The target is a hydrolase from Eubacteriales: MIKAVLFDMDGLMFDTERLWDTLWEPACEALGLRMPEDLDAFYAGGRGLAGVKLNEHIRKFFPQADPQVIVEKIWELAEERFTQGVPCKPGLAELLETLEEKKLPRIVASSSPRALILKNLETTGMARYFDQVVCGADVRHSKPAPDIFLEAARRLGVDIRDCLVLEDSFNGVRAGHAAGAVTVMVPDIAQPNEEIRALYSRCCKDLFEVRQLLLDGQF

The starting design is a 65-residue minibinder: MEKRYLARNEEGDEYELIYSDGKLRLYDADDKDVPLAIVPATEDTYLYFIWFLQSYLKFVSVREQ

Predicted complex (target, then binder):
């Protein structure tokens, strides 16, 4: 039934979205600052901001601190964190072990540069599970176009209709559906809406659930 | 060494990332006079900062130039 698994990388294999949030508490501790009382407002409101807008957001929650000092501490801690390895999403190692045991081919299909994909696989110890990757430069059109998943299936020599696509993003789900793959959403930050629910075959809480459904033949 | 990347988000906004001289600089492609971020980085770490910025700014493509 399923003959290959096509992995998105960011927000599916590795916890990239929350990494930024994990650095604020250590930075505050190092600088003698208190974390904001409304952590949800602070984290959600700051996500995606850069430059002046980020500085304005920081001043709102830290009115007595220089945003540049805080940001520089964040960058220092992030670099330290990278040498320790980026966190894997729950169930990644267990799923990959199961795929290897069942001899199910797998490939990474990510819009990131090739060097970055390979570096993340190496530093997390996941490189041994993947013989190949497809990066954004390998295809003409990015997600939500299906190109990256079609190329991934082609490189594995498997019919796209027999491929399981694992994605956390709306555009990724759109791409998997457009490719004709069995598309499974594993939400990271964004939760499915009415459109996206019509496009995926399953929504799984985490990669442990994906693993269990695969073992049970439920795809 | 110098590395350059062109990035695009979901809205079609373009950004340039330039690693050189121990720093990764992020620019709006339409306004390269003032960087949006300057990140101290090494040859071993600058790709992680590109990855971080890609997730953080929701780039849908990042292509080396």
């Amino acid at each position: 039934m399923i003959k290959a698994v096509l992995f998105d990388m960011d927000g599916l294999m590795f916890d990239t979205e929350r990494l930024w949030d994990t650095l604020w508490e250590p930075a505050c501790e190092a600088l003698g600052l208190r974390m904001p009382e409304d952590l949800d407002a602070f984290y959600a409101g700051g996500r995606g901001l850069a430059g002046v807008k980020l500085n304005e957001h920081i001043r709102k929650f830290f009115p007595q601190a220089d945003p540049q000092v805080i940001v520089e501490k964040i960058w220092e801690l992030a670099e330290e964190r990278f040498t320790q390895g980026v966190p894997c999403k729950p169930g990644l190692a267990e799923l990959l072990e199961t795929l290897e045991e069942k001899k199910l081919p797998r490939i990474v299909a990510s819009s990131s540069p090739r060097a970055l994909i390979l570096k993340n696989l190496e530093t997390t110890g996941m490189a041994r599970y993947f013989d190949q990757v497809v990066c954004g430069a390998d295809v003409r059109h990015s997600k939500p176009a299906p190109d990256i998943f079609l190329e991934a299936a082609r490189r594995l020599g498997v019919d796209i209709r027999d491929c399981l696509v694992l994605e956390d993003s709306f555009n990724g789900v759109r791409a998997g559906h457009a490719a004709g793959a069995v598309t499974v959403m594993v939400p990271d930050i964004a939760q499915p809406n009415e459109e996206i629910r019509a496009l995926y075959s399953r929504c799984c809480k985490d990669l442990f659930e994906v693993r269990q459904l695969l073992l049970d033949g439920q795809f | 060494m110098e590395k350059r990347y062109l990035a695009r988000n979901e809205e079609g906004d373009e950004y340039e990332l330039i690693y050189s001289d121990g720093k990764l600089r992020l620019y709006d492609a339409d306004d390269k006079d003032v960087p949006l971020a300057i990140v101290p980085a090494t040859e071993d770490t600058y790709l992680y900062f590109i990855w971080f910025l890609q997730s953080y700014l929701k780039f849908v493509s990042v292509r080396e130039q």

The binder lays its helix across the target's Trp20, Trp75, Phe82 and Leu116, a hydrophobic surface bordered by polar residues such as Asp10 and Thr16. Binder strands reach the target's loops around Gly51 and Pro113. All structures and binding effects here come from computation, not measurement. Each variant alters the best binder so far, called the parent.

Is it worth making Phe49Arg and Trp51Phe together? Probably not; binding is predicted to fall sharply. In the parent, Phe49 rests against the target's Trp75, Glu79 and Phe82, while Trp51 lies by the target's Val86 and Leu116 and hydrogen-bonds to its Asp10. The variant has no reliable placement. Putting charge on a greasy surface may be costly, but the two changes cannot be separated.

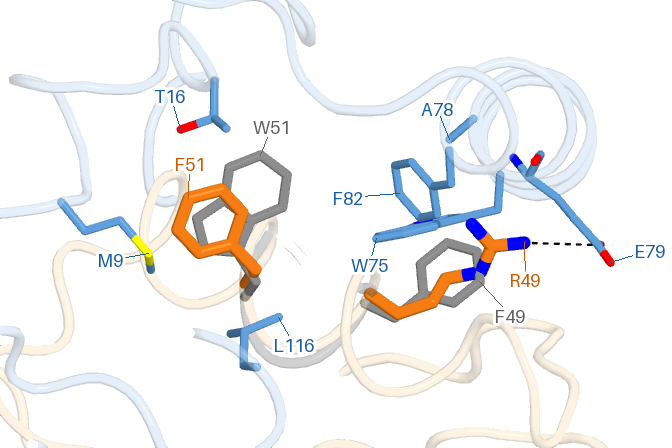
Phe49Arg and Trp51Phe, with old side chains gray, new ones orange, and target residues including Trp75, Phe82 and Leu116 blue. Throughout, dashed lines are the polar contacts of just the one model drawn; a bond that most other predictions lack is treated as absent in the text.

Does the Ala41Lys variant outperform the parent? No, it is predicted to underperform badly. The binder's Ala41 sits in a loop with no lasting hold on the target, and the lysine variant's position is uncertain, so the contacts leave this loss unexplained.

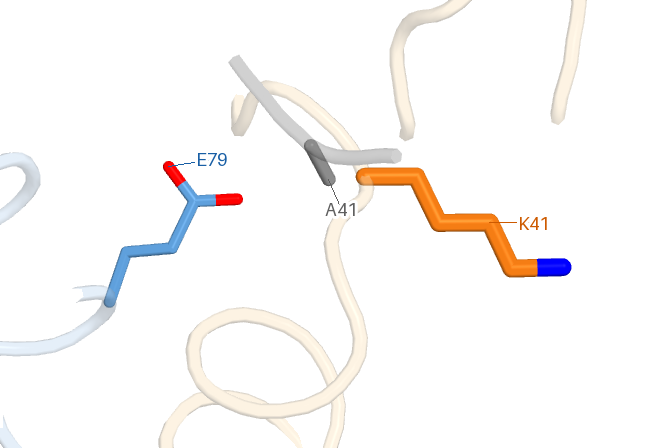
Ala41Lys, overlaid on the parent's pose, near the target's Glu79.

Where does Leu47Met with Phe49Asn land relative to the parent? Below it in predicted binding. On the parent's helix, Leu47 touches the target's Ala115 and Phe49 meets its aromatic patch. No dependable complex emerges for the variant. A small polar asparagine plausibly covers that patch poorly, though methionine may contribute to the loss.

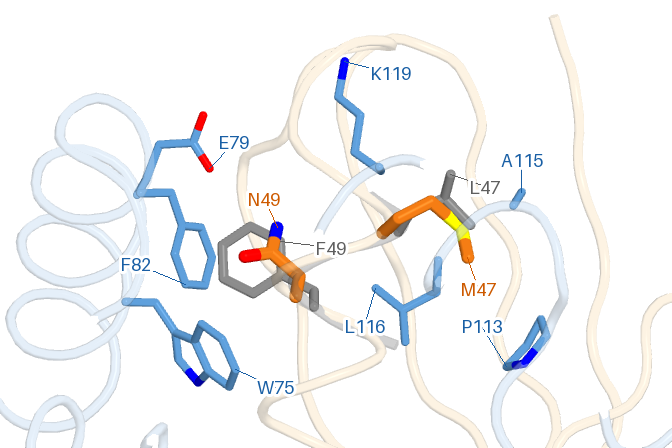
Leu47Met and Phe49Asn beside the target's Trp75, Phe82 and Ala115.

Would Val39Trp with Phe59Thr pay off? Probably not; weaker binding is expected. The binder's Val39 leans from a strand onto the target's Trp75, whereas its loop residue Phe59 makes no consistent contact. Tryptophan might crowd the strand position, but without a trustworthy pose that remains a guess.

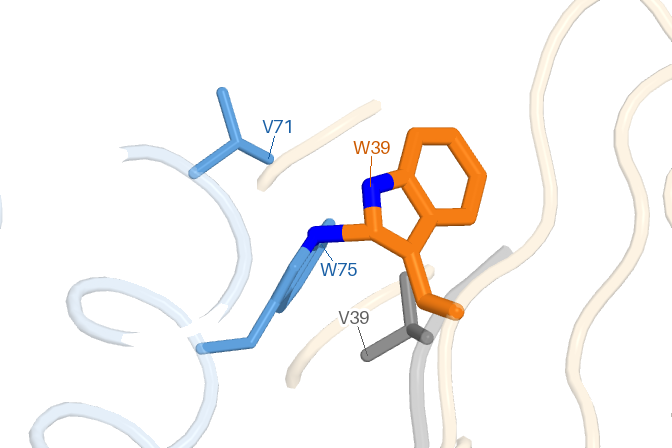
Val39Trp beside the target's Val71 and Trp75.

Does a variant with Leu53Trp and Lys58Gly beat the parent? Yes, it is predicted to bind better, and both changes are carried forward. The binder's Leu53 only grazes the target's Trp75, while tryptophan at this helix position settles against it. Binder loop position 58 has no steady contact before or after. Elsewhere, the binder's Leu36 gains packing against the target's Ala50 and Gly51. The broader ring is a likely contributor, although neither change is tested alone.

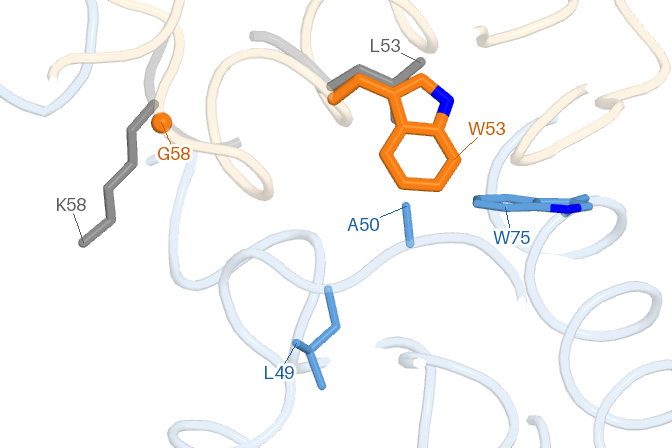
Leu53Trp and Lys58Gly with the target's Leu49, Ala50 and Trp75.

Where do Tyr5Glu and Tyr48Phe together leave the binder? Far below the new parent, by prediction. The parent's Tyr5, on a strand, covers the target's Pro113, and its Tyr48, on the helix, hydrogen-bonds to the target's Thr123. The variant cannot be placed with confidence. One change trades a ring for a charge and the other removes a hydroxyl; either could matter.

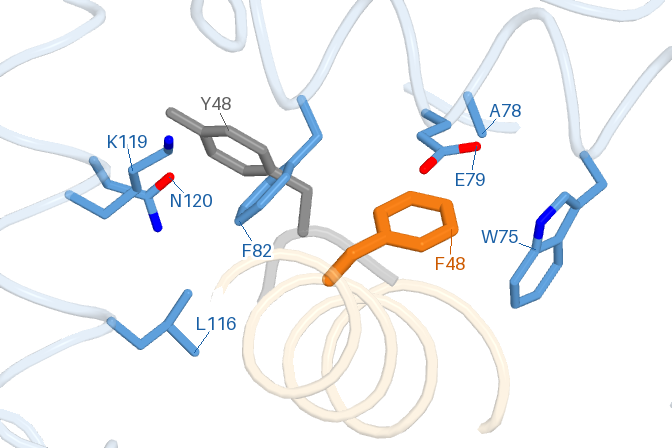
Tyr48Phe among the target's Phe82, Leu116 and Lys119.

Are Tyr5Met and Leu57Gln worth making? Probably not; a large drop in binding is predicted. The binder again gives up its ring at the target's Pro113, and its Leu57, which lies along the target's Gly48, Leu49 and Ala50, becomes polar. Poorer nonpolar packing is a reasonable suspicion, but there is no convincing pose to check.

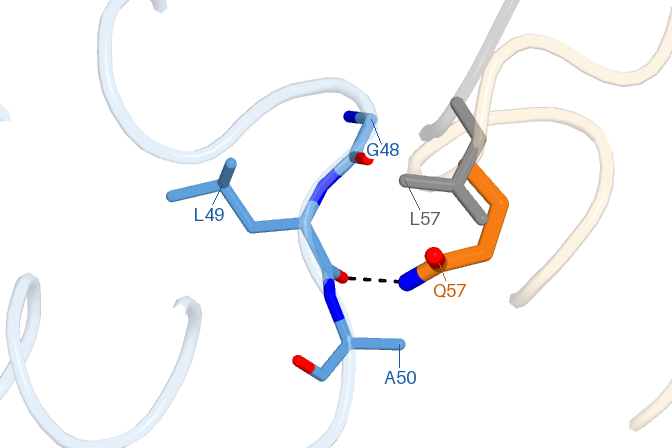
Leu57Gln beside the target's Gly48, Leu49 and Ala50.

Does Tyr48Leu alone outperform the parent? No, its computed binding is weaker. Leucine keeps tyrosine's contacts with the target's Phe82 and Lys119 and adds Thr83, but loses the hydrogen bond to Thr123. This suggests that the position benefits from a longer reach or a polar group.

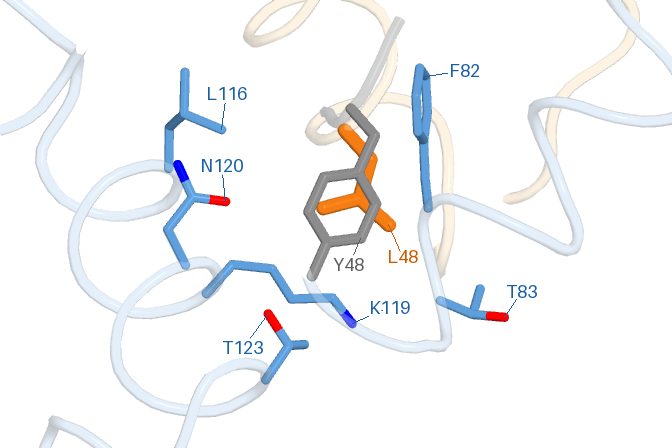
Tyr48Leu among the target's Phe82, Thr83, Lys119 and Thr123.

Where does Phe52Val with Val60Phe land? Far below the parent in modelled binding. Valine on the helix still meets the target's Trp20 and Trp75, and the binder's strand residue 60 even gains a backbone hydrogen bond to the target's Ser111. However, the binder's Leu36 lets go of the target's Ala50 and Gly51. That loss, or valine filling less space, may outweigh the gain.

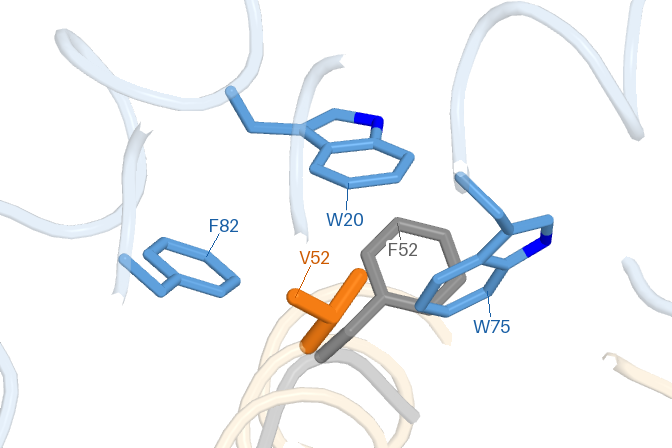
Phe52Val with the target's Trp20, Trp75 and Phe82.

Is there a case for Val39Ile with Phe49Trp? Probably not; binding is predicted to decline. Both residues keep their target partners, including Trp75, and tryptophan adds a hydrogen bond to the target's Glu79. Meanwhile, contacts shift along the target's stretch from Gly48 to Leu54. Perhaps the added bulk disturbs the fit; an extra hydrogen bond guarantees nothing.

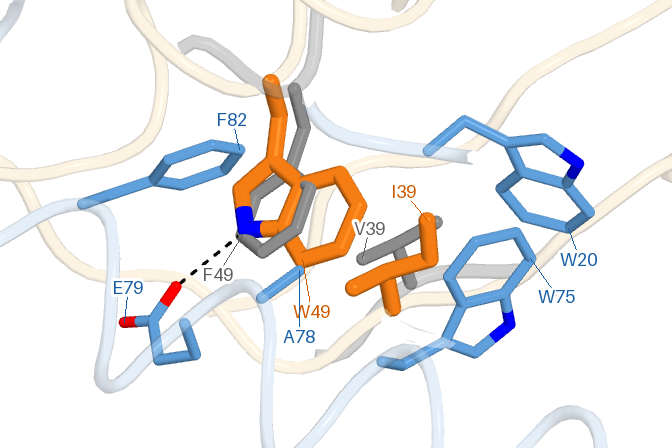
Val39Ile and Phe49Trp near the target's Trp75, Glu79 and Phe82.

Does Ser55Lys improve on the parent? No, it is expected to bind less well. Serine on the binder's helix hydrogen-bonds to the target's Glu17, whereas lysine merely rests against it, with no salt bridge despite the opposite charges. The binder's Gln54 and Tyr56 also lose hydrogen bonds to the target's Asp10 and Gly46, suggesting that the long chain unsettles its neighbors.

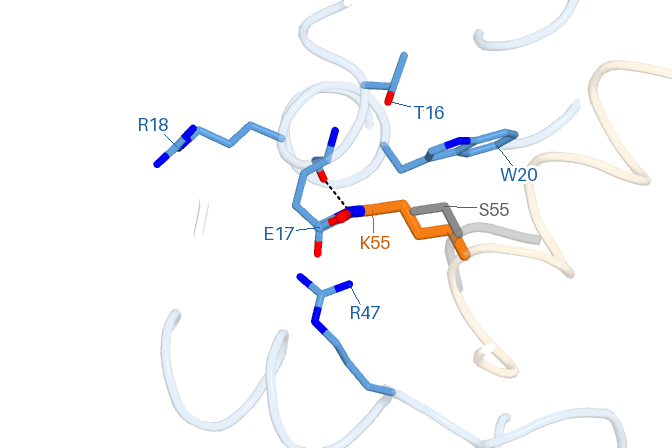
Ser55Lys beside the target's Thr16, Glu17 and Arg47.

Where does Thr42Ser with Tyr48Trp stand against the parent? Above it in predicted binding, so both changes stay. Binder loop position 42 only brushes the target's Glu79 either way. Tryptophan retains the contacts with the target's Phe82 and Lys119, lies against Thr123, and hydrogen-bonds to Asn120 in place of Thr123. The larger ring seems the likelier cause, though the pairing leaves that unproven.

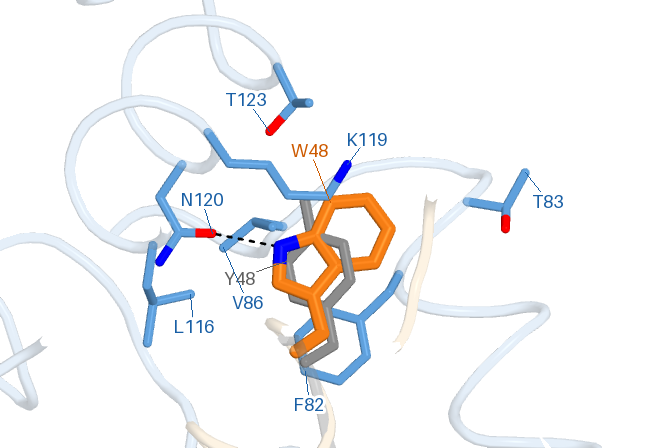
Tyr48Trp among the target's Phe82, Lys119, Asn120 and Thr123.

Is Tyr56Val worth it? Probably not; predicted binding falls. Tyrosine reaches from the helix to the target's Gly46 and Arg47 and hydrogen-bonds to the Gly46 backbone. Valine keeps the main-chain bond to the target's Gly48 but loses those other contacts, presumably because it is too short and has no hydroxyl.

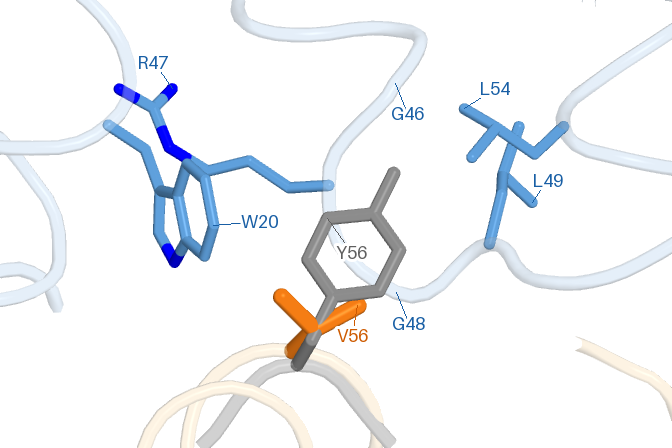
Tyr56Val beside the target's Gly46, Arg47 and Gly48.

Does Phe49Arg with Tyr56Gly outperform the parent? No, it is predicted to do far worse. Arginine forms a salt bridge with the target's Glu72 and still touches Trp75, but leaves Ala78 and Glu79. Glycine scarcely meets the loop that tyrosine holds, and the binder's Leu36 loses that loop too. The salt bridge apparently cannot offset these losses.

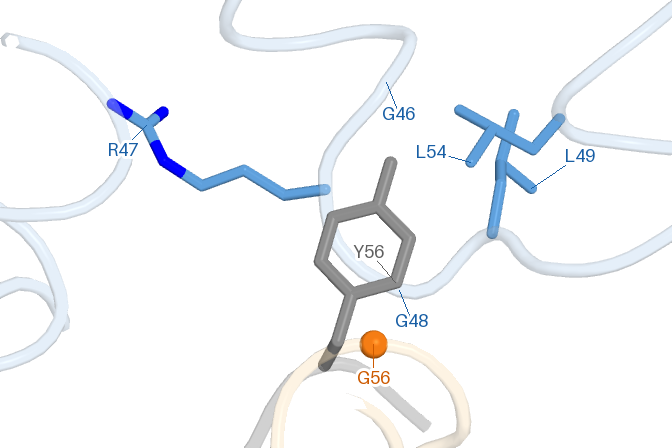
Tyr56Gly with the target's Gly46, Arg47, Gly48 and Leu49.

Where does Trp51Met land relative to the parent? Above it in computed binding, and the change is kept. Methionine preserves tryptophan's contacts with the target's Thr16, Phe82, Val86 and Leu116 while giving up others, including the hydrogen bond to Asp10. The binder's Ser55 and Val60 gain hydrogen bonds to the target's Thr16 and Ser111, although its Trp48 loses the one to Asn120. A slimmer, flexible side chain may let the helix seat more comfortably.

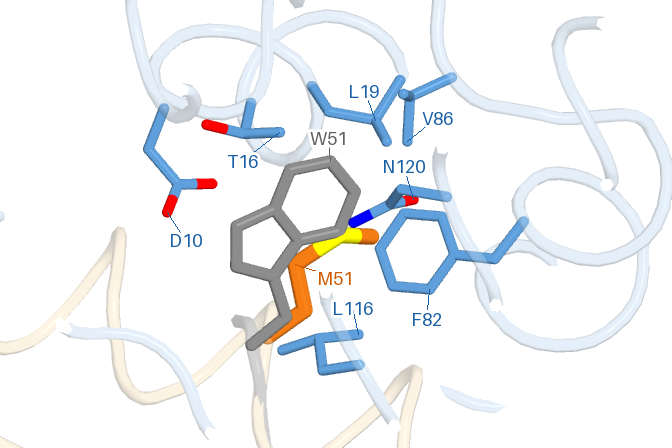
Trp51Met among the target's Asp10, Thr16, Phe82, Val86 and Leu116.

Is Tyr5Phe worth making? Not for binding; essentially no difference is expected, and the parent stays. Either ring covers the target's Pro113, so the hydroxyl appears dispensable.

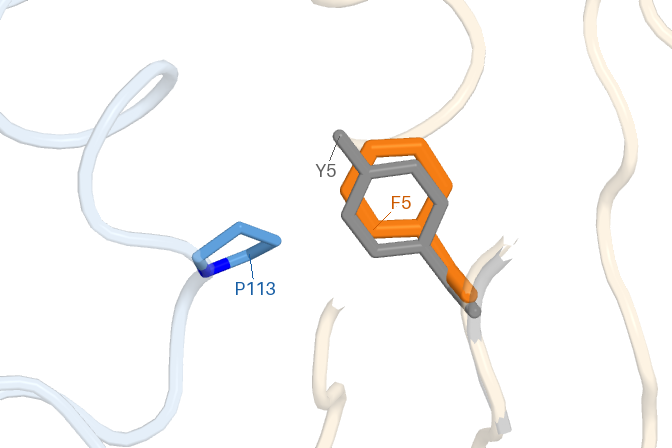
Tyr5Phe against the target's Pro113.

The best design carries Thr42Ser, Tyr48Trp, Trp51Met, Leu53Trp and Lys58Gly, and is predicted to bind far better than the start: MEKRYLARNEEGDEYELIYSDGKLRLYDADDKDVPLAIVPASEDTYLWFIMFWQSYLGFVSVREQ

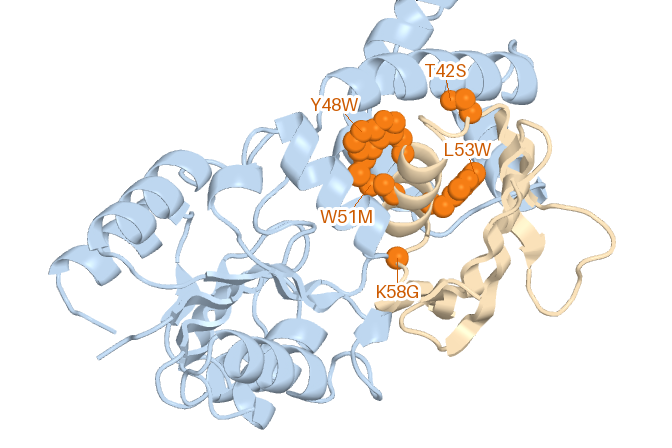
The final complex, with the target pale blue, the binder pale orange, and side chains that differ from the start as orange spheres.

What, then, does this target want? The predictions favor a helix with a hydrophobic face sized position by position. That means tryptophan at binder position 48 against the target's Phe82 and Lys119, tryptophan at 53 against its Trp75, and flexible methionine at 51. Phenylalanine remains at 49 and 52, although the evidence for these, as for both tryptophans, comes from paired changes.

Around that core, the predictions favor a small hydrogen-bonding residue at binder position 55, tyrosine at 56 to hold the target's Gly46 and Arg47, and an aromatic ring at 5 over its Pro113. They argue against shrinking binder residues 48 or 56 and against lysine at 55. Less certainly, they also discourage polar replacements at 49 and 57, a smaller residue at 52, and extra bulk at 39.